# Shaping a minibinder for a sulfur carrier protein

How can a small helical protein cover a patch of aromatic and aliphatic side chains while accommodating the charges around it? That is the problem posed by this site on the bacterial molybdopterin synthase sulfur carrier subunit. Burying nonpolar surface is generally favorable, but burying a charge without a partner is costly.

Target sequence: MTIRVRYFAALREQMGRAEEQLAFEDLASVADVWKAVCRGKRLPEDVLCAVNMDYAGADTPVKDGDEVAFFPPVTGG

Starting binder, 73 residues: GPFEAKREYESFDDLKADAKRLLRELRALGELTPDQERALDEALFLAAFVEPLGISLEEGRRRVERAAERARR

Co-folded model of the target and the binder:
Amino acid sequence: MTIRVRYFAALREQMGRAEEQLAFEDLASVADVWKAVCRGKRLPEDVLCAVNMDYAGADTPVKDGDEVAFFPPVTGG
Amino acid sequence: GPFEAKREYESFDDLKADAKRLLRELRALGELTPDQERALDEALFLAAFVEPLGISLEEGRRRVERAAERARR
């Protein structure tokens, strides 16, 4: 089972891709997903997160088959 | 047929449900045009964040409508 990760807006450019799949069985939370895709870096407080289309925090649990999305901070136009 | 936004939403739950429906319909298409990608981004943003960020129902409705228009391109 996998977790699908989706990047939106400027994060697509920063990550170099719109999405990827993680094949990890020991990921517990959104923060763990971020560490896995960003080479161990901590999730910045101003990055917005969602799990399965619902707003989520860093400590929100994840499970196999979940979709996790990251948005950069919303700035003025 | 293509997604149409409601003329009015009576609650955040109503608006978020429509944003989720638009997102599901876009994902059912497979490959997306650039305008459809922008619509998908907006739909997911609205579904997840419209209420916690305090975006009004009126502004949310306008954004769903714009995303629906992009989804048709």

All structures and effects on binding here are computed, not measured, and reflect a prediction model's judgment of the interface. Each variant is made from, and compared with, the baseline, meaning the best design so far. Residues belong to the binder unless labeled as the target's.

## K20→R + F49→Q

K20, on helix 1, rests on target M53 and forms a salt bridge with target D54. F49, on helix 2, lies against target L48, C49, Y55 and F71. Predicted binding under these substitutions is severely impaired.

No reliable pose emerges. Arginine preserves the charge, so replacing a nonpolar ring with an amide is the likelier culprit, though neither change is isolated.

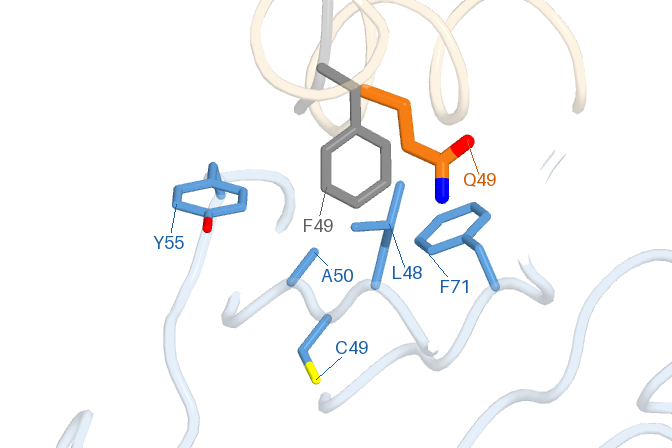
F49→Q, with the old side chain in gray, the new in orange, and target L48, C49, Y55 and F71 in blue. These views use one predicted model apiece and draw its polar contacts as dashes; the text counts only contacts that most of the models share.

## D41→L + A48→S

On helix 2, D41 touches target F8 and pairs with target R12, while A48 grazes target A50, M53, D54 and Y55. Against the baseline, this pair likely loses on predicted binding.

The binder's placement is uncertain, but leucine cannot replace the salt bridge, which may explain the loss.

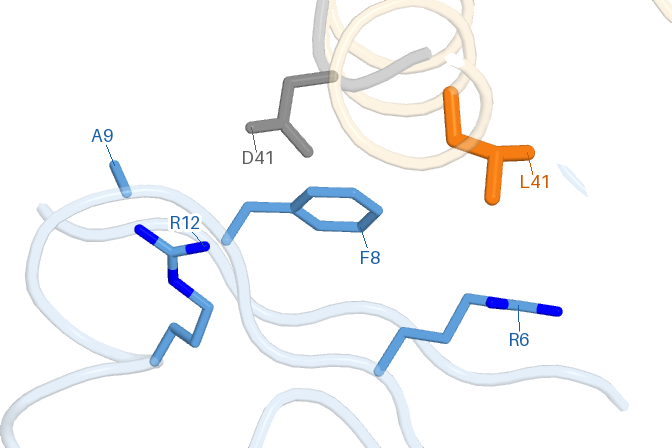
D41→L beside target R6, F8, A9 and R12.

## D41→H + A48→S

The same aspartate, partner of target R12, now becomes histidine, and the lightly engaged A48 again becomes serine. This variant is predicted to bind worse.

H41 meets target F8 and F71, and S48 hydrogen-bonds to the backbone of target M53. These contacts may not repay the missing salt bridge, although the serine shared by both variants could also be responsible.

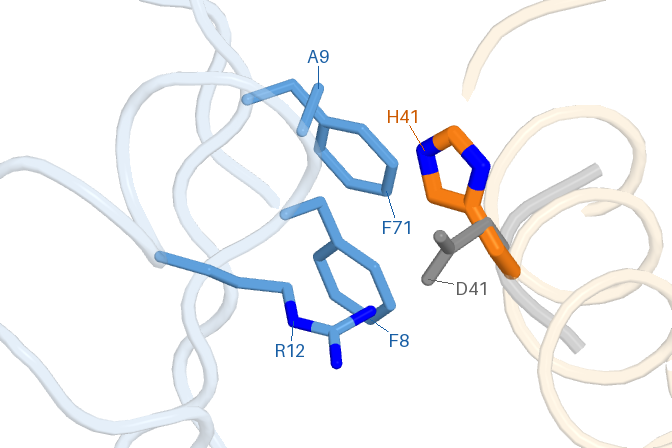
D41→H with target F8, A9, R12 and F71.

## R27→W + A47→E

R27, on helix 1, pairs with target E67 but sits near the positive target R4 and R6. A47, on helix 2, brushes target M53. For this variant, computed binding strength shrinks sharply.

There is no dependable pose to interpret. A bulky ring among charges and a carboxylate beside methionine are both plausible liabilities.

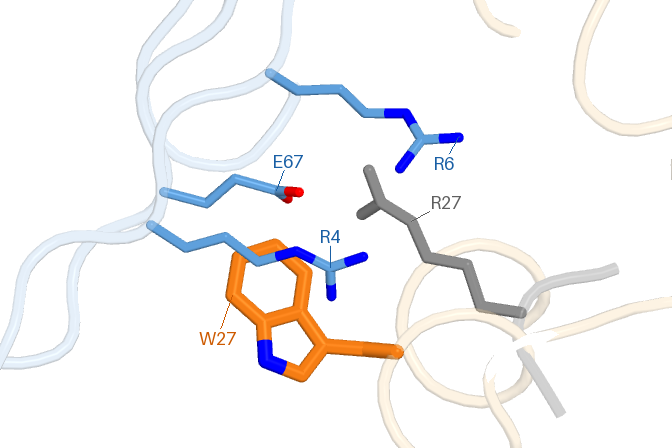
R27→W laid onto the earlier design's pose, near target R4, R6 and E67.

## D41→I + F49→H

D41 bridges to target R12, and F49 covers the patch around target Y55 and F71. Modelled binding under this pair is greatly impaired.

The pose is unresolved. Isoleucine removes a charge and histidine makes the ring more polar, so two contacts may suffer together.

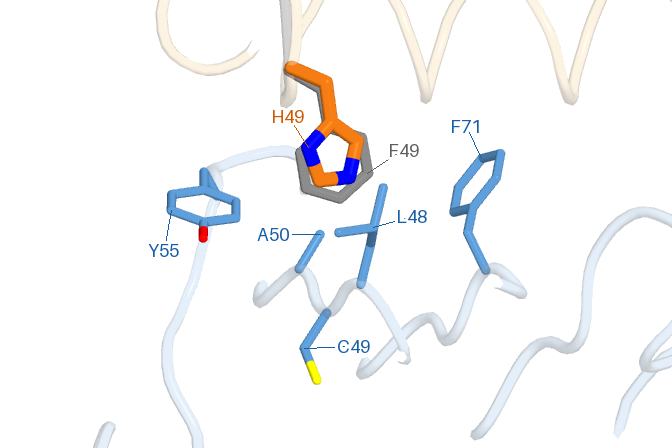
F49→H laid onto the earlier design's pose, among target L48, C49, Y55 and F71.

## A48→L + F49→W

Two neighbors grow: A48, which skims the target's M53 loop, and F49, which lies on target L48, C49, Y55 and F71. Against the baseline, the variant is expected to lose heavily on binding.

No trustworthy arrangement is found. The enlarged side chains may together exceed the available room.

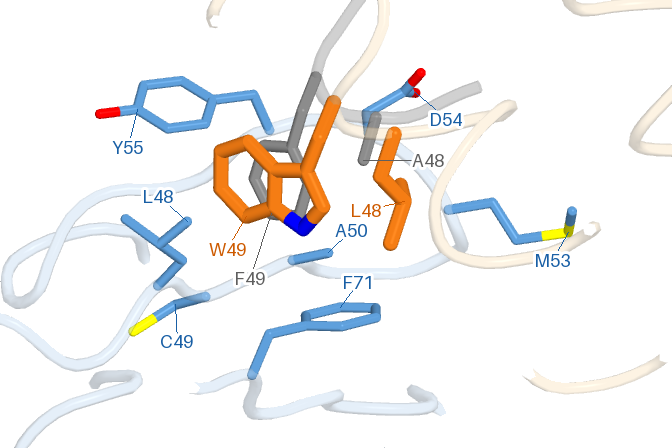
A48→L + F49→W with target L48, M53, Y55 and F71.

## R27→E + F49→Q

R27 faces target R4, R6 and E67, while F49 occupies the nonpolar patch by target F71. This variant is predicted to bind far worse.

Its contacts cannot be assigned. Both variants carrying Q49 fare very poorly, which casts suspicion on glutamine and says little about the charge reversal.

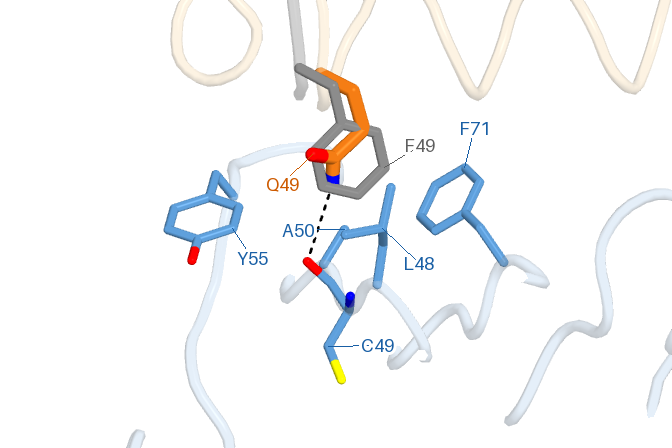
F49→Q beside target L48, C49, Y55 and F71.

## L23→V + L44→M

L23, on helix 1, contacts target M53, and L44, on helix 2, contacts target F8. For this variant, predicted binding strength grows greatly, and it becomes the baseline.

V23 retains target M53, while M44 reaches target R6 and E67. F45 and F49 gain contact with target F8, and A47 with target M53. A shorter side chain and a more flexible one may let the helices settle closer, but the credit belongs to the pair.

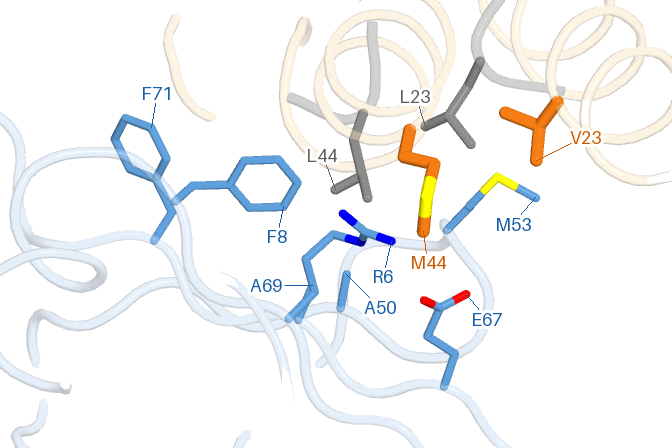
L23→V + L44→M with target R6, F8, M53 and E67.

## K20→Y + A48→L

K20 and A48 both touch target M53, and K20 also pairs with target D54. Computed binding under these substitutions is strongly impaired.

Y20 keeps the methionine contact without the salt bridge. Binder L48 spreads across target A50, M53, D54 and F71, while V23 loses target M53. Leucine may act as a wedge, making contacts at another residue's expense.

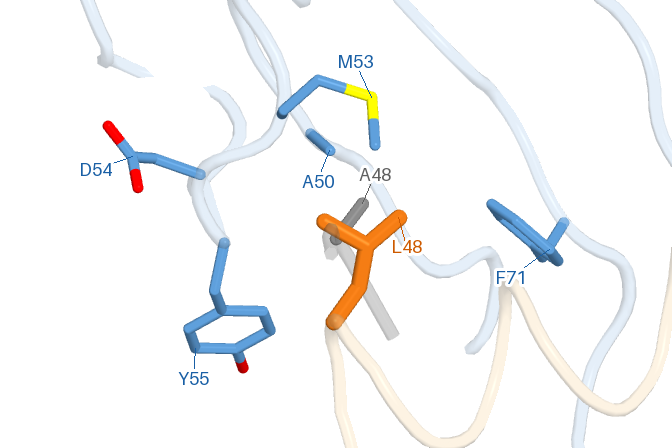
A48→L among target A50, M53, D54 and F71.

## A47→V + F49→L

A47 rests on target M53, and F49 spans target F8, L48, C49, A50, Y55 and F71. Against the baseline, this pair likely ties on predicted binding and is not carried forward.

V47 keeps target M53, and L49 holds target L48, Y55 and F71. K20 loses its contacts, but M44 gains target F8 and M53. In this combination, nonpolar character at position 49 seems more important than aromaticity.

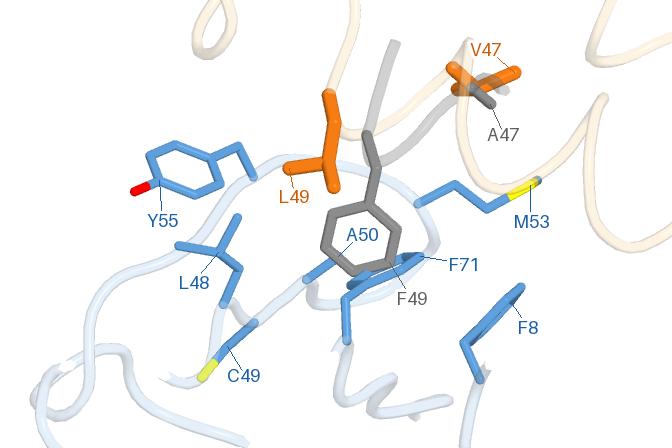
A47→V + F49→L with target L48, M53, Y55 and F71.

## F45→I + A48→L

F45, on helix 2, lies against target F8 and F71, and A48 against target M53. This variant is predicted to bind much worse.

The binder shifts. I45 retains only target F71, while binder L48 again presses on target A50, M53, D54 and F71. Lost aromatic packing, crowding at position 48, or both could be responsible.

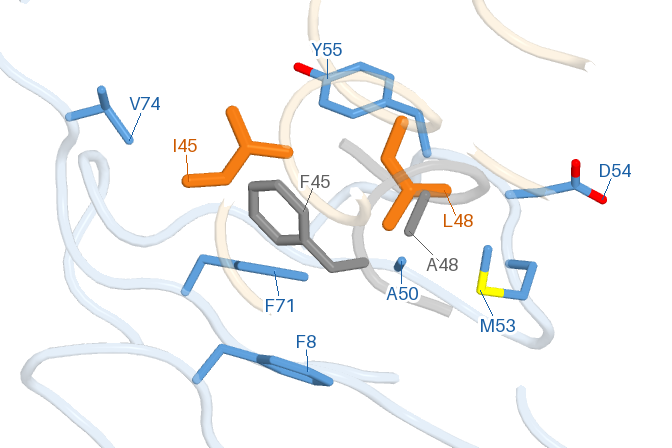
F45→I + A48→L beside target F8, M53, D54 and F71.

## D14→E + R27→D

D14, on helix 1, has no consistent target contact. R27 pairs with target E67 close to target R4 and R6. For this variant, modelled binding strength grows substantially, and both substitutions join the baseline.

D27 forms salt bridges with both arginines, at the price of a like charge near target E67. Elsewhere, E37 pairs with target R12 and L40 meets target F8, while D41 and M44 leave target R6. Better charge matching at position 27 is the likely reason, although E14 is not tested separately.

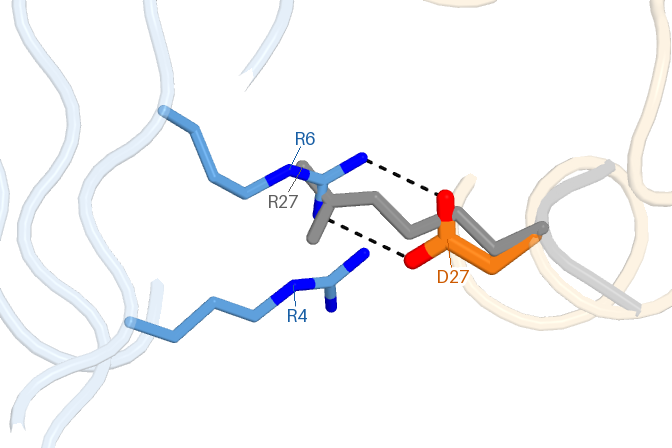
R27→D near target R4 and R6, with the old binder laid onto the new pose.

## M44→I + F49→W

M44 now sits among target F8, M53 and F71, while F49 covers target L48, C49, Y55 and F71. Predicted binding under this pair is impaired.

I44 keeps the same partners. W49 adds a hydrogen bond to the backbone of target C49 but loses target F71. The larger ring or the branched isoleucine may fit less snugly.

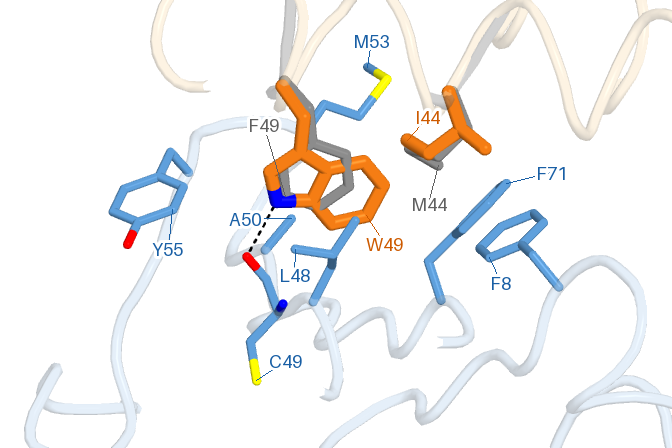
M44→I + F49→W with target F8, C49, M53, Y55 and F71.

## K20→L + R24→Q

K20 contacts target M53 and D54, while R24, a helical turn away, only brushes target M53. Against the baseline, the variant likely loses on computed binding.

L20 keeps target M53 but cannot pair with target D54, and Q24 makes no lasting contact. D27 also loses its bridge to target R4, so weaker charge pairing is a reasonable explanation.

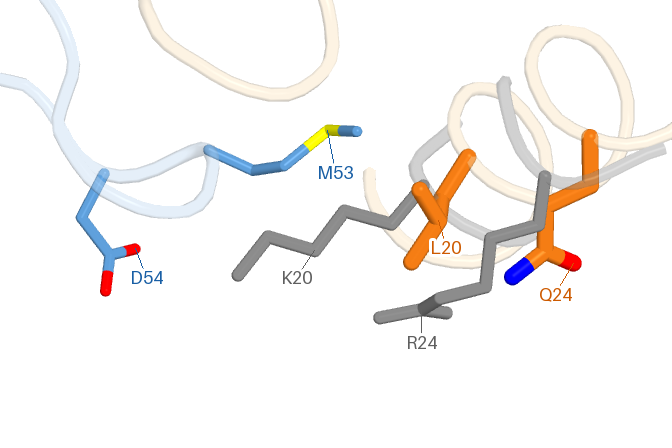
K20→L + R24→Q beside target M53 and D54.

## L40→Y + L53→M

On helix 2, L40 rests on target F8, and L53 grazes target L48 and V74. This variant is predicted to bind worse.

Y40 keeps target F8 and hydrogen-bonds to target R6, while binder M53 settles against target L48 and V74. These apparently useful contacts do not explain the decline.

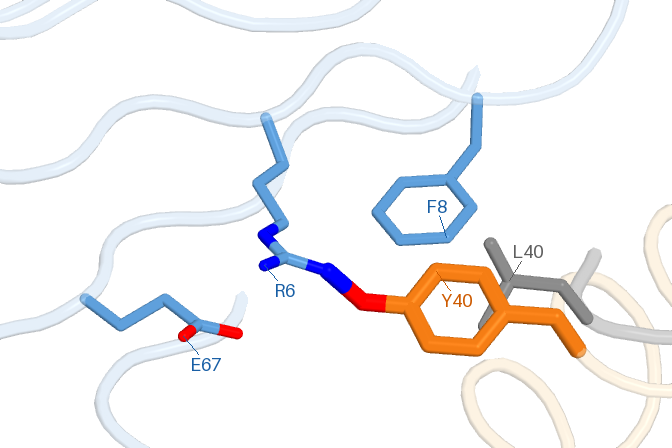
L40→Y with target R6, F8 and E67.

## K20→Y + A47→F

K20 pairs with target D54 and leans on target M53, which A47 scarcely reaches. For this variant, expected binding strength shrinks.

Both new rings touch target M53, but the salt bridges to target D54 and R4 disappear. Added packing on methionine seems a poor exchange for those charge pairs.

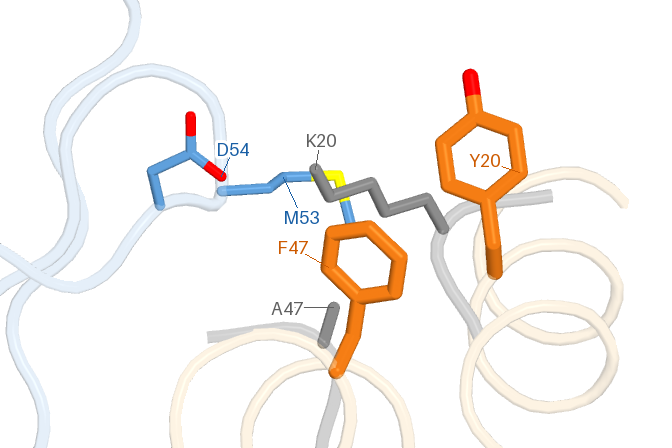
K20→Y + A47→F near target M53 and D54.

## E37→A + M44→S

E37, on helix 2, pairs with target R12, and M44 nestles among target F8, M53 and F71. Modelled binding under these substitutions is severely impaired.

A37 hardly reaches target R12, and S44 keeps both aromatic partners but loses target M53. A missing salt bridge and an underfilled center could each contribute.

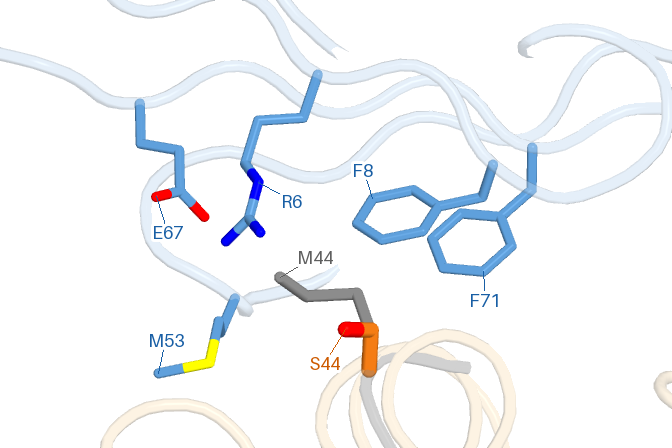
M44→S among target F8, M53 and F71.

## D41→V + M44→E

D41 bridges to target R12 and hydrogen-bonds to the backbone of target A9. M44 contacts target F8, M53 and F71. Against the baseline, this pair likely loses on predicted binding by a wide margin.

No pose is credible. Valine can make neither polar interaction, and glutamate would probably bury a charge among nonpolar groups.

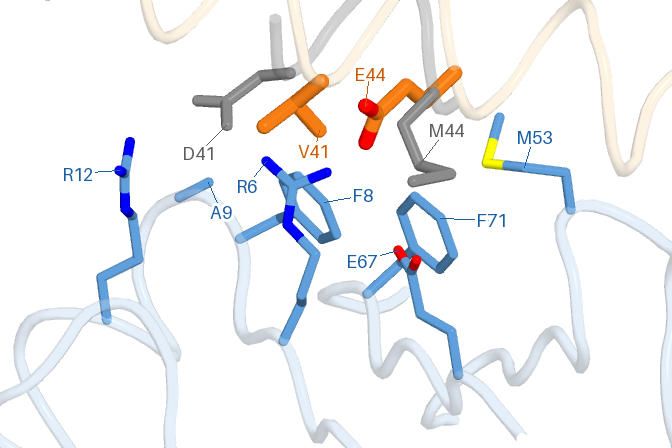
D41→V + M44→E with target F8, A9, R12, M53 and F71.

## D41→E + A48→I

D41 engages target A9 and R12, while A48 rests against target D54. This variant is predicted to bind far worse.

E41 touches target F8 and keeps the hydrogen bond to target A9, yet loses the salt bridge despite its unchanged charge. I48 meets target A50, M53 and Y55. Extra length at position 41 and bulk at 48 may both disturb the fit.

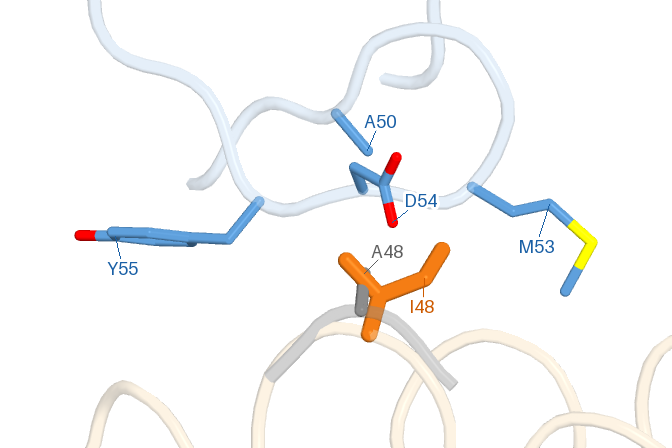
A48→I beside target A50, M53, D54 and Y55.

## The resulting design: D14→E + L23→V + R27→D + L44→M

The best design overall carries these four substitutions. It is predicted to bind far better than the start, with a confidently modelled interface.

Final sequence: GPFEAKREYESFDELKADAKRLVRELDALGELTPDQERALDEAMFLAAFVEPLGISLEEGRRRVERAAERARR

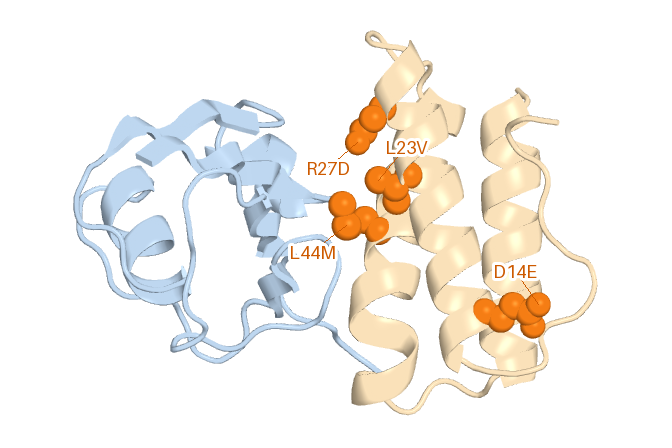
The final complex, with the target pale blue, the binder pale orange, and side chains that differ from the start as orange spheres.

## What this target wants from a binder

The predictions favor a nonpolar face on helix 2, with L40, M44, F45, F49 and P52 covering target F8, L48, M53, Y55, F71 and V74. Methionine at 44 is favored together with valine at 23. Position 49 suits phenylalanine, and leucine is tolerated alongside V47.

Around that center, they favor matched charges: K20 against target D54, D27 against target R4 and R6, and E37 and D41 against target R12. Every variant replacing K20, D41 or A48 loses predicted binding.

They argue against bulk at 48, polar residues at 44 or 49, tryptophan at 49, and trading salt bridges for extra packing. Because all substitutions come in pairs, each of these single-position preferences remains an inference.